The target was a bacterial antibiotic biosynthesis monooxygenase: MAFVRIGQFRALPDTTEQLRAVYEAEAIPAIRAANGNISAVLLQQHQARDTFMAITVWSTAEDAERYDRSGEAAAMVDKIRFAFAGPPSLSTYQAFGIPQQA

The starting antibody Fv, with each chain numbered sequentially, was: VH: EVQLVQSGAEVKKPGSSVKVSCKASGGSFSSDGISWVRQAPGQGLEWMGAISITDGSANYAQKFQGRVTITADESTSTAYMELSSLRSEDTAVYYCARLEIMFFILDYWGQGTLVTVSS VL: NFMLTQPHSVSESPGKTVTISCTRSSGKIGSGGLQWYQQRPGSAPTTVIYEFYWRPSGVPDRFSGSIDSSSNSASLTISGLKTEDEADYYCQSANAKEIEVIFGGGTKLTVL

Backbone model:
């Protein structure tokens, strides 16, 4: 049963290009290398361009927790903290019907 | 809302050990842990270590490595801190607190357990 | 590891504003996050600021946090001081790679 973590935050106006660049170059490869990671993506809301959603999909909750407790997740927060315009939030979900990875 | 309830005050002799419990209720610890922090009389806060309740992995402050053991029982949502080879300098209030490891926030604290080490 | 240095004590009159500093000895102040805790005598600490700036629910908006990169420090500012604000205040950060929590030495705030 797939486990999904969703981080949501607003970004400072002049930081959105740097945020996307750092997330694509550093966060996504590190998350994708973690055992049990199915996918990692950063979404920018289509109209509210300061609103972002970081989604990671995991084979199990234990895989996601192991990544968190390795310290690598916190180190990644350090790299993107510069862009936060408000408090980030984290939510977690059990996922049903996730397509197979091609 | 998370509540942390600790075991009662203890009086110990030098050279002995103490084990303090911390029972969590009212929340989830899926990606969080329990941290132990002590405070000697009139002194500041001193972090001792932390444990994940769900997988039992523990991290210790270097100062306490070898003297402290932190364990957890997931079935009862209870963490334990055992400090060995007690000395008078170990007299302190011992707190447990929930550690959120993404941001390293201690957002809920137990009431504290006074441990007095005297001959 | 790094140290977080706070003034030992600060004092100010009711209705005024006080600022408590937290200076990091090595590495950048923005690394590992930073929280502020209030501890009243005989009580456990409670969070008044997390991640440098943000107030938990129930914390009055007269509490605010800031960062000063040039002095490698963070600050807690309490405006409109009330006598109930008299407490010890601790800043806290972490070494994320080592999963190690670091506290400042604490600051006693007296409201005269």
């Amino acid at each position: 049963m797939a486990f999904v973590r969703i981080g949501q935050f607003r970004a400072l106006p002049d930081t959105t290009e740097q945020l996307r660049a750092v997330y694509e170059a550093e966060a996504i490869p590190a998350i994708r290398a973690a055992n049990g990671n199915i996918s990692a993506v950063l979404l920018q809301q289509h109209q509210a361009r300061d609103t972002f959603m970081a989604i990671t999909v995991w084979s199990t909750a234990e895989d996601a927790e192991r990544y968190d407790r390795s310290g690598e997740a916190a180190a990644m927060v350090d790299k993107i903290r510069f862009a936060f315009a408000g408090p980030p939030s984290l939510s977690t979900y059990q996922a049903f019907g996730i397509p197979q990875q091609a | 809302e998370v509540q942390l309830v600790q075991s009662g005050a203890e009086v110990k002799k030098p050279g002995s050990s103490v084990k303090v419990s911390c029972k969590a209720s009212g929340g989830s610890f899926s990606s969080d842990g329990i941290s132990w922090v002590r405070q000697a009389p009139g002194q500041g806060l001193e972090w001792m270590g932390a444990i994940s309740i769900t997988d039992g992995s523990a991290n210790y402050a270097q100062k306490f490595q070898g003297r402290v053991t932190i364990t957890a029982d997931e079935s009862t949502s209870t963490a334990y801190m055992e400090l060995s080879s007690l000395r008078s300098e170990d007299t302190a209030v011992y707190y447990c607190a929930r550690l959120e490891i993404m941001f390293f926030i201690l957002d809920y604290w137990g009431q504290g357990t006074l441990v007095t080490v005297s001959s | 590891n790094f140290m977080l240095t706070q003034p030992h004590s600060v004092s100010e009159s009711p209705g005024k504003t006080v600022t408590i500093s937290c200076t990091r000895s090595s590495g950048k102040i923005g690394s590992g996050g930073l929280q502020w805790y209030q501890q009243r005598p005989g009580s456990a600490p409670t969070t008044v600021i997390y991640e440098f700036y943000w107030r938990p629910s129930g914390v009055p908006d007269r509490f605010s946090g800031s960062i000063d990169s040039s002095s490698n420090s963070a600050s807690l500012t309490i405006s409109g001081l009330k006598t109930e604000d008299e407490a010890d205040y601790y800043c806290q950060s972490a070494n994320a790679k080592e999963i190690e929590v670091i506290f400042g030495g604490g600051t006693k705030l007296t409201v005269l």

All structures here were predicted, and each effect on binding was judged from the modelled interface rather than measured.

## Variant 1: heavy I51M/I101L

The predicted effect of heavy I51M/I101L on binding, judged against the starting design, was a reduction. Heavy I101 in CDR-H3 had rested against target D68 and R69, whereas leucine kept only R69. Heavy I51 in CDR-H2 had grazed target R69, and methionine found no stable contact. Light S31 also lost its hydrogen bond to target D78. Leucine's different branching may have cost the D68 contact, but the two edits were not tested separately.

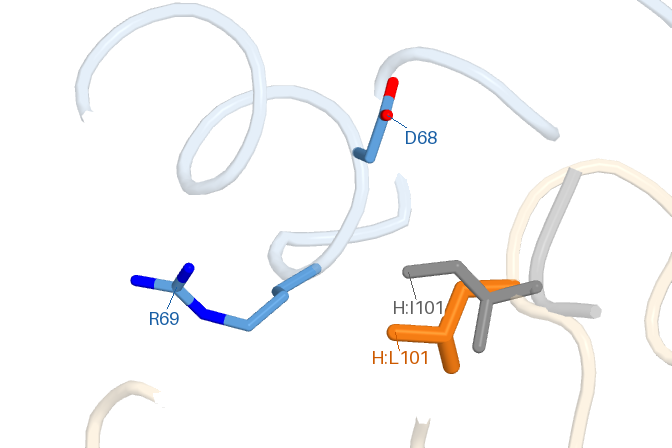
Heavy I101L beside target D68 and R69, with the old side chain in gray, the new one in orange and target residues in blue. The close-ups each come from a single predicted structure, whose polar contacts are dashed; only those that persist from model to model count as bonds in the text.

## Variant 2: heavy S31A, light W54T

Heavy S31A with light W54T was predicted to weaken binding greatly. Light W54 in CDR-L2 had lain across the target loop of A85, G86 and P87, while heavy S31 in CDR-H1 only brushed target E65 and D68. The variant could not be placed reliably on the target. Threonine offers far less surface than an indole ring, so losing the tryptophan seemed the likelier cause.

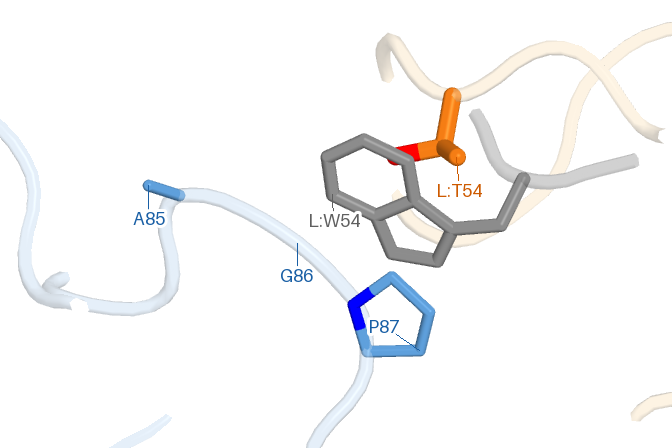
Light W54T beside target A85, G86 and P87.

## Variant 3: heavy T54V, light K28N

The variant carrying heavy T54V and light K28N was about equal to the starting design in predicted binding. In CDR-H2, replacing a hydroxyl with a methyl removed heavy T54's hydrogen bond to target E65, and valine settled against target E62. Heavy I101 also slipped off target R69. Light position 28 in CDR-L1 had no consistent contact before or after. The hydrogen bond appeared replaceable, but neither edit was kept.

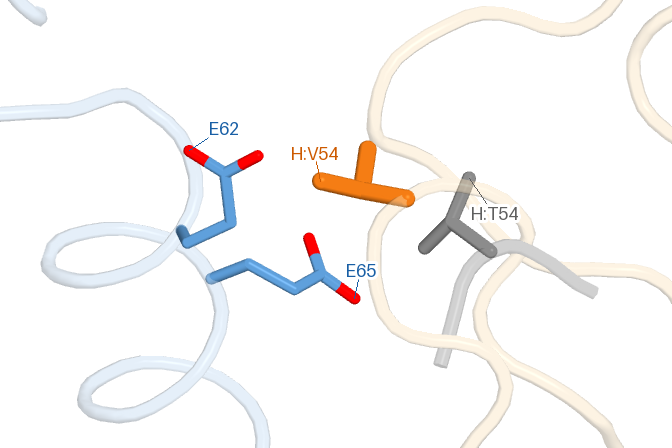
Heavy T54V with target E62 and E65.

## Variant 4: light G30A/W54R

Light G30A/W54R made modelled binding much weaker. Light G30 in CDR-L1 had hydrogen-bonded to target R81 through its backbone, and light W54 had covered target A85 through P87. No trustworthy complex emerged after the edits. Alanine may have restricted a backbone shape that glycine allowed, and a flexible, charged arginine was probably a poor match for that small, nonpolar stretch of the target.

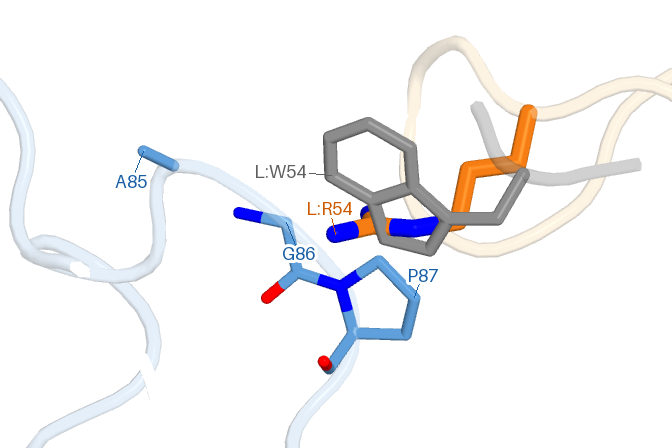
Light W54R next to target A85, G86 and P87.

## Variant 5: heavy S52Q, light K97Y

With heavy S52Q and light K97Y, the binder was predicted to underperform the starting design. Heavy position 52 in CDR-H2 stayed against target R69. Light K97 in CDR-L3 had skimmed target E72, whereas tyrosine leaned on target A75, and heavy D55 gained a salt bridge to target R69. These contacts looked favorable and did not explain the decline.

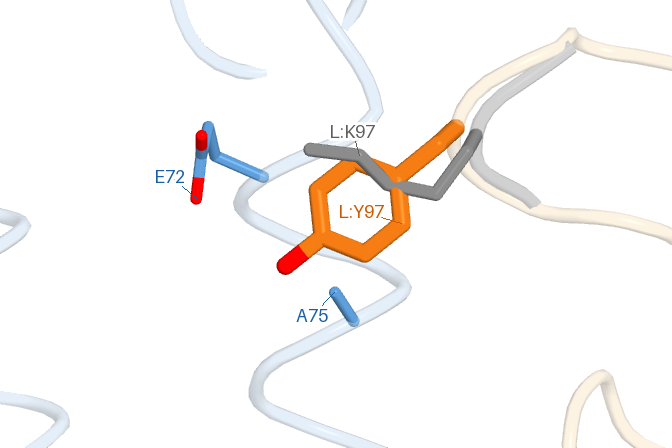
Light K97Y with target E72 and A75.

## Variant 6: heavy S52E/T54G

The computed effect of heavy S52E/T54G was a reduction in binding relative to the starting design. Heavy S52 had sat against target R69, and heavy T54 had hydrogen-bonded to target E65. The variant's placement was too uncertain to read new contacts. Glutamate could in principle pair with the arginine, but it also added negative charge to a loop where heavy D55 already lay close to target E65. Glycine may have loosened that loop as well.

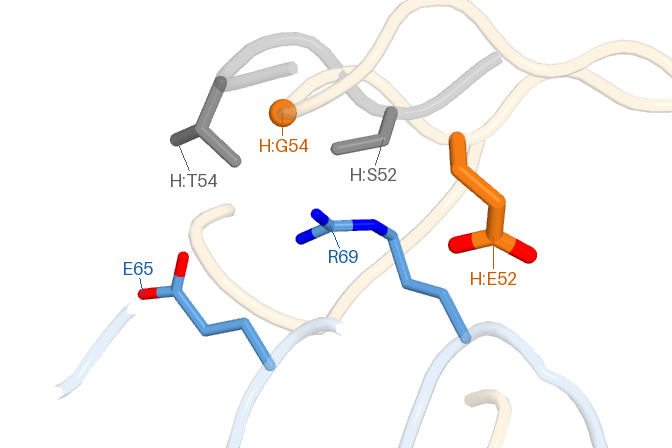
Heavy S52E/T54G near target E65 and R69.

## Variant 7: heavy S31K, light E51D

Heavy S31K with light E51D was predicted to weaken binding. Light E51 in CDR-L2 had formed a salt bridge with target R81, and heavy S31 had lightly touched target E65 and D68. The new complex was not modelled with confidence. Aspartate keeps the charge but is one methylene shorter, so it may have fallen short of the arginine. Alternatively, lysine may have fitted poorly despite its acidic neighbors.

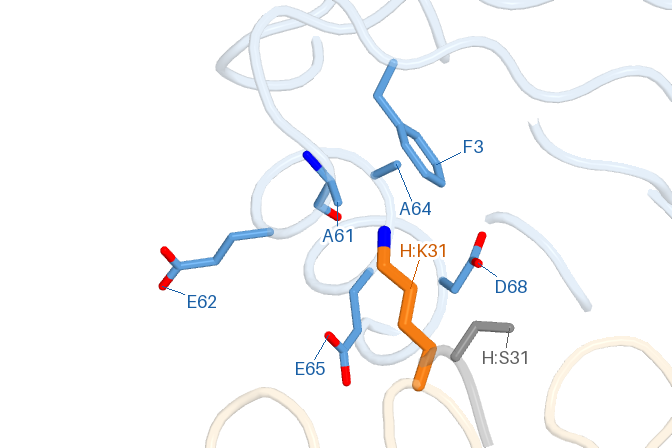
Heavy S31K, overlaid on the earlier design's pose, with target F3, A61, E62, A64, E65 and D68.

## Variant 8: heavy S52N/T54R

The heavy S52N/T54R variant was much like the starting design in predicted binding. Asparagine preserved the contact with target R69, and arginine replaced threonine's hydrogen bond to target E65 with a salt bridge. Heavy D55 also paired with target R69. Charged groups must shed water and lose mobility to pair, which may explain why the new bridges brought no net gain. These edits were not carried forward.

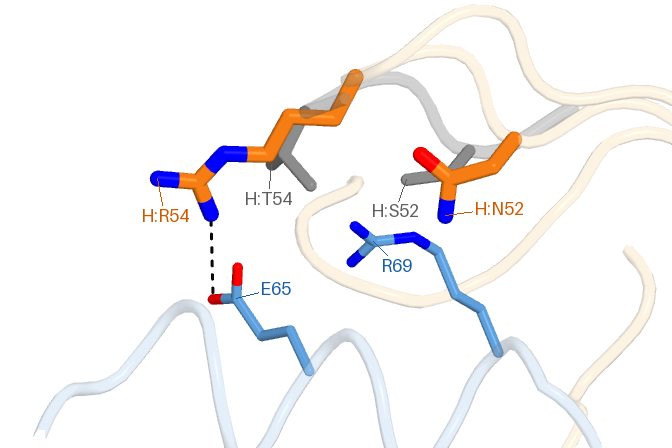
Heavy S52N/T54R beside target E65 and R69.

## Variant 9: heavy S31T, light W54H

Heavy S31T with light W54H made predicted binding far weaker. Heavy S31 had been only marginally in contact with target E65 and D68, and the variant had no dependable bound arrangement. Histidine is aromatic, but smaller and more polar than the tryptophan that had covered target A85 through P87. Threonine, arginine and histidine had now all accompanied large losses, suggesting a need for the broad indole, although each came with another edit.

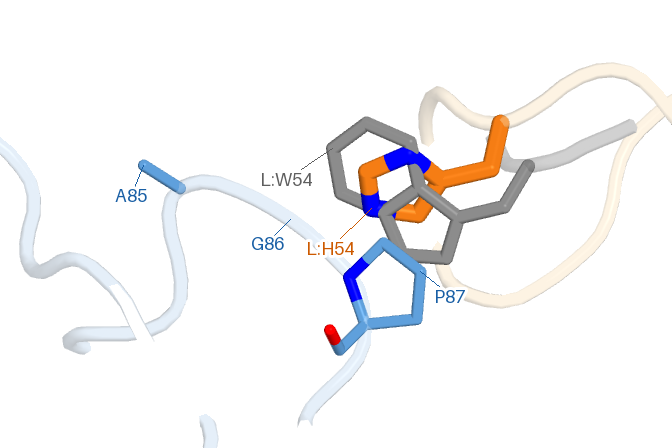
Light W54H with target A85, G86 and P87.

## Variant 10: heavy T54V/M102L

With heavy T54V/M102L, the binder was predicted to perform like the starting design. Valine lay against target E65 without threonine's hydrogen bond. In CDR-H3, leucine kept methionine's contacts with target A73 and V77 and also reached target L90. This nonpolar patch seemed to accept either hydrophobic side chain. The starting sequence remained the best design so far.

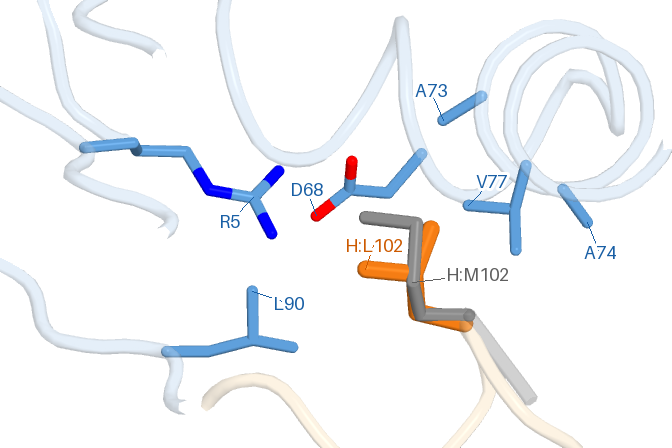
Heavy M102L among target R5, D68, A73, A74, V77 and L90.

## Variant 11: heavy D32S, light G33S

The predicted effect of heavy D32S with light G33S on binding was a large improvement. Neither site changed its own contacts: heavy position 32 in CDR-H1 still had no stable partner, and light position 33 in CDR-L1 still only grazed target D78 and R81.

The differences lay elsewhere. Heavy S30 gained a hydrogen bond to target E65, while target R69 gained a hydrogen bond with heavy T54 and a salt bridge with heavy D55. Light S31 and the backbone of light G32 lost their hydrogen bonds to target D78. Removing a negative charge may have eased the approach to the acidic target helix, or the new light-chain serine may have reshaped its loop. Neither edit could be credited alone, and both were carried forward in the new best design so far.

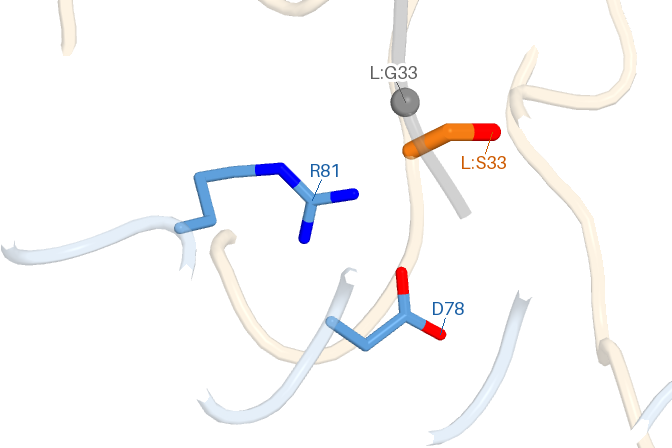
Light G33S near target D78 and R81.

## Variant 12: heavy S30G/S31I

Heavy S30G/S31I was predicted to weaken binding relative to the new best design so far. In that design, heavy S30 had hydrogen-bonded to target E65 and heavy S31 to target D68. Glycine hardly reached E65, and isoleucine pressed against both acids with no side-chain donor to offer. Light E51 also ended up near the like-charged target D78. The loss was consistent with these target carboxylates preferring polar partners in CDR-H1.

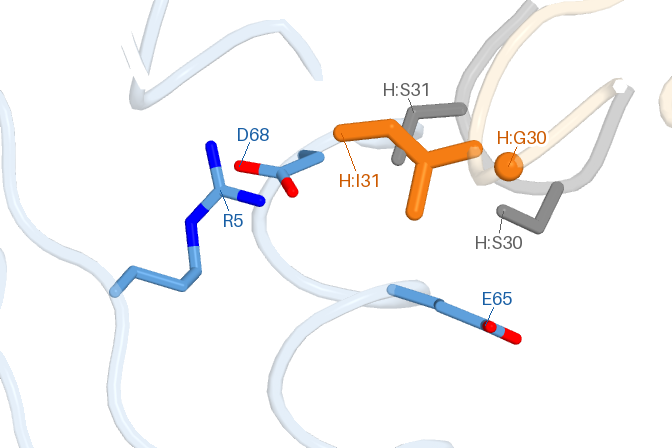
Heavy S30G/S31I with target R5, E65 and D68.

## Variant 13: light F52P/A96R

The light F52P/A96R variant was predicted to be a much weaker binder than the best design so far. Light F52 in CDR-L2 had rested on target R81, and light A96 in CDR-L3 had nestled against target A74 and A75. Modelling gave no reliable complex afterward. Proline removed an aromatic face and constrained the backbone, while arginine put bulk and charge where a methyl had fitted. Either could have disrupted the interface.

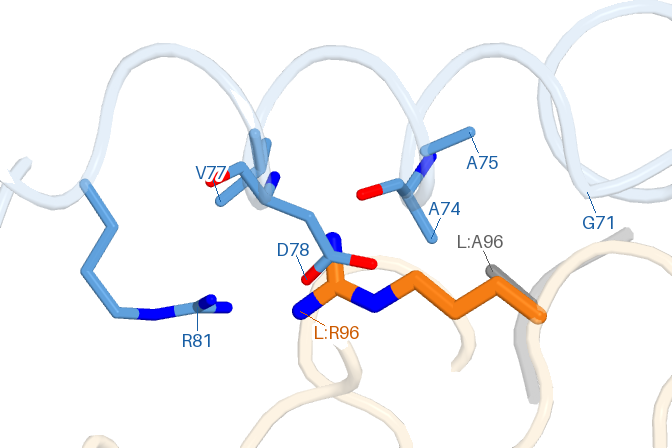
Light A96R, overlaid on the earlier design's pose, with target G71, A74, A75, V77, D78 and R81.

## Variant 14: heavy I101N, light F52D

Heavy I101N with light F52D made computed binding far weaker. Isoleucine had contacted target D68 and R69, and phenylalanine target R81, but the replacements could not be positioned with confidence. Both edits traded hydrophobic surface for small polar groups. Aspartate might look like a natural partner for arginine, but it could not offer a ring's flat face, and neighboring light E51 already supplied a negative charge.

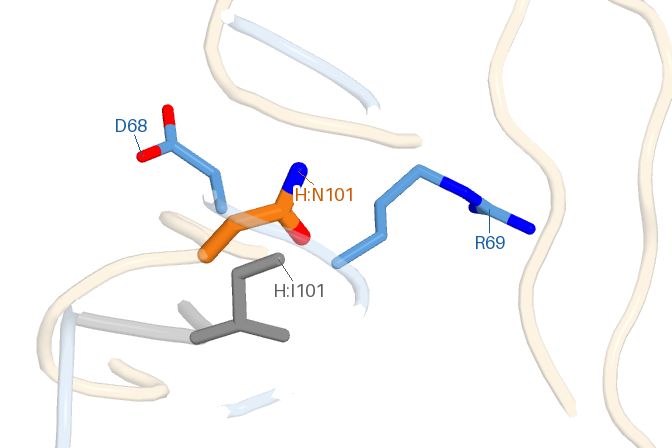
Heavy I101N beside target D68 and R69.

## Variant 15: heavy F103Y, light A96N

With heavy F103Y and light A96N, the binder was predicted to underperform the best design so far by a wide margin. Heavy F103 in CDR-H3 had spanned target V77 and P88, whereas tyrosine kept only V77. Asparagine replaced alanine's close fit on target A74 and A75 with glancing contacts there and at target S70 and G71.

Light Y50 picked up target P87, but heavy S30, S31 and T54 lost their hydrogen bonds to target E65, D68 and R69, respectively. Larger, more polar side chains at these nonpolar sites may have shifted how the whole Fv sat.

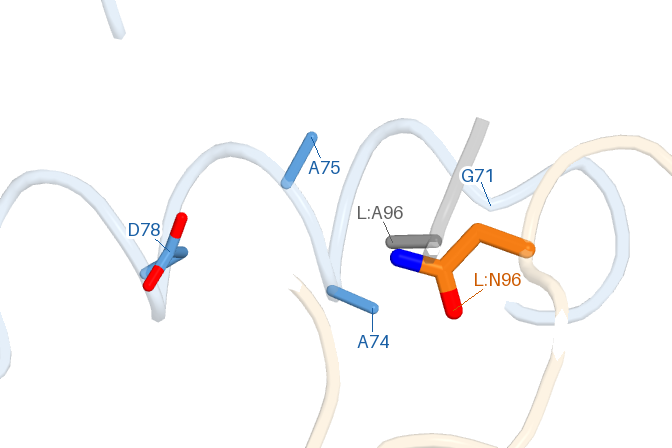
Light A96N with target G71, A74, A75 and D78.

## Variant 16: heavy I101K, light S31R

Judged against the best design so far, the predicted effect of heavy I101K with light S31R was reduced binding. Lysine stayed against target R69 and hydrogen-bonded to its backbone, but gave up isoleucine's contact with target D68. The light-chain arginine, like serine before it, merely brushed target D78 and R81. Heavy M102 moved from target A73 to L90. Neither new charge found a salt bridge, so any cost of shedding water may have gone unpaid.

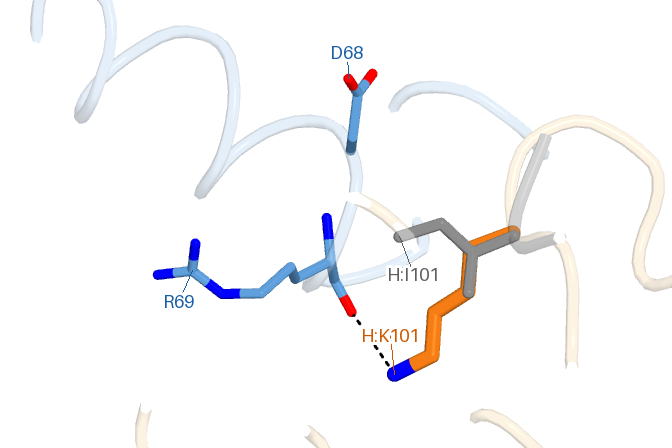
Heavy I101K next to target D68 and R69.

## Variant 17: heavy S30R/I101H

Heavy S30R/I101H was predicted to strengthen binding. Arginine stayed against target E65, exchanged serine's hydrogen bond for a salt bridge, and added a backbone hydrogen bond to target R69. Histidine kept the contact with target D68 while releasing R69. Heavy T54 went from hydrogen-bonding with target R69 to resting against it, and heavy M102 shifted from target A73 to L90.

The new charge pair was a plausible contributor. So was histidine, which stayed against target D68 where leucine and lysine had not. Their effects were not separated, and both edits joined the best design so far.

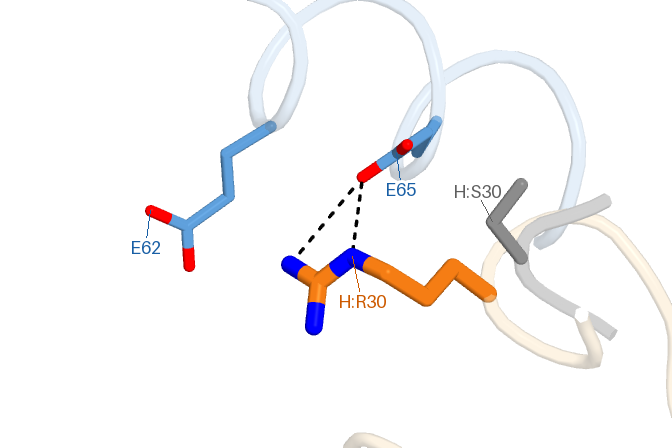
Heavy S30R with target E62 and E65.

## Variant 18: light G32Y/I99T

The light G32Y/I99T variant was a weaker predicted binder than the best design so far. Light G32 in CDR-L1 had by then formed a backbone hydrogen bond to target R81, whereas tyrosine only skimmed target D78 and R81. Light G30 lost its backbone bond to that arginine too, although light S31 gained one.

In CDR-L3, light I99 had leaned on target S70, while the smaller threonine made only faint contact with target R69 through G71. Heavy H101 replaced heavy T54 against target R69. A rearranged CDR-L1, looser CDR-L3 packing or both could have explained the decline.

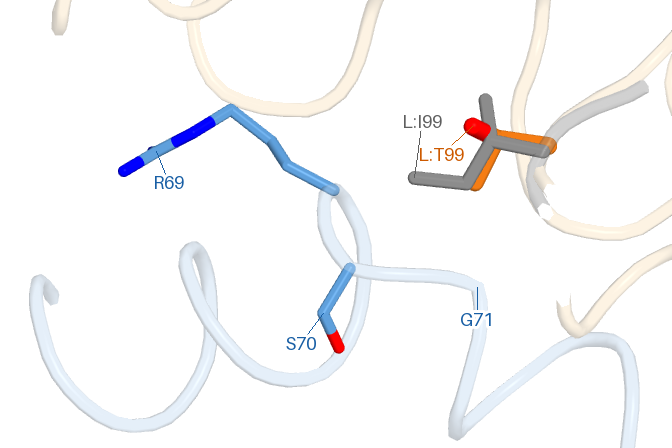
Light I99T near target R69, S70 and G71.

## The resulting design

The best design overall combined heavy S30R/D32S/I101H with light G33S. It was predicted to bind far better than the starting design, and its interface was modelled with confidence.

Its sequence was: VH: EVQLVQSGAEVKKPGSSVKVSCKASGGSFRSSGISWVRQAPGQGLEWMGAISITDGSANYAQKFQGRVTITADESTSTAYMELSSLRSEDTAVYYCARLEHMFFILDYWGQGTLVTVSS VL: NFMLTQPHSVSESPGKTVTISCTRSSGKIGSGSLQWYQQRPGSAPTTVIYEFYWRPSGVPDRFSGSIDSSSNSASLTISGLKTEDEADYYCQSANAKEIEVIFGGGTKLTVL

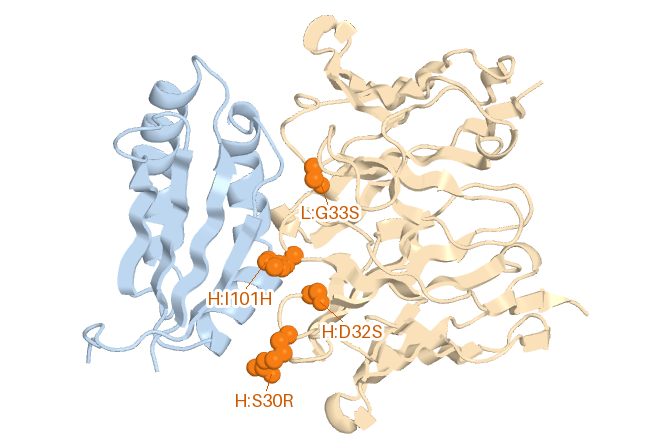
The whole final complex, with the target in pale blue, the binder in pale orange and side chains that differ from the start as orange spheres.

## What the predictions favored

Around target E65, D68 and R69, the predictions favored complementary polar partners: arginine at heavy 30, a small hydrogen-bond donor at heavy 31 and aspartate at heavy 55. At heavy 101, they favored histidine or isoleucine, both of which stayed against target D68. Heavy 54 was more permissive, with valine and arginine appearing in neutral variants. Serines at heavy 32 and light 33 together gave the largest predicted gain despite making little direct contact.

The target's nonpolar surface favored a hydrophobic side chain at heavy 102, phenylalanine at heavy 103 against target V77 and P88, and tryptophan at light 54 over target A85 through P87. A small alanine suited light 96, and isoleucine suited light 99. Heavy F104 also lay against target G71 and A74, but was never varied. Target R81 was held by the charge of light E51, the ring of light F52 and the backbones of light G30 and G32.

The predictions argued against replacing the light-chain aromatics at 52 and 54, enlarging light A96 or the glycines at light 30 and 32, and adding a charge merely because an opposite one lay nearby. Every variant carried a pair of edits, so these single-position preferences remained inferences, best supported where different replacements told the same story.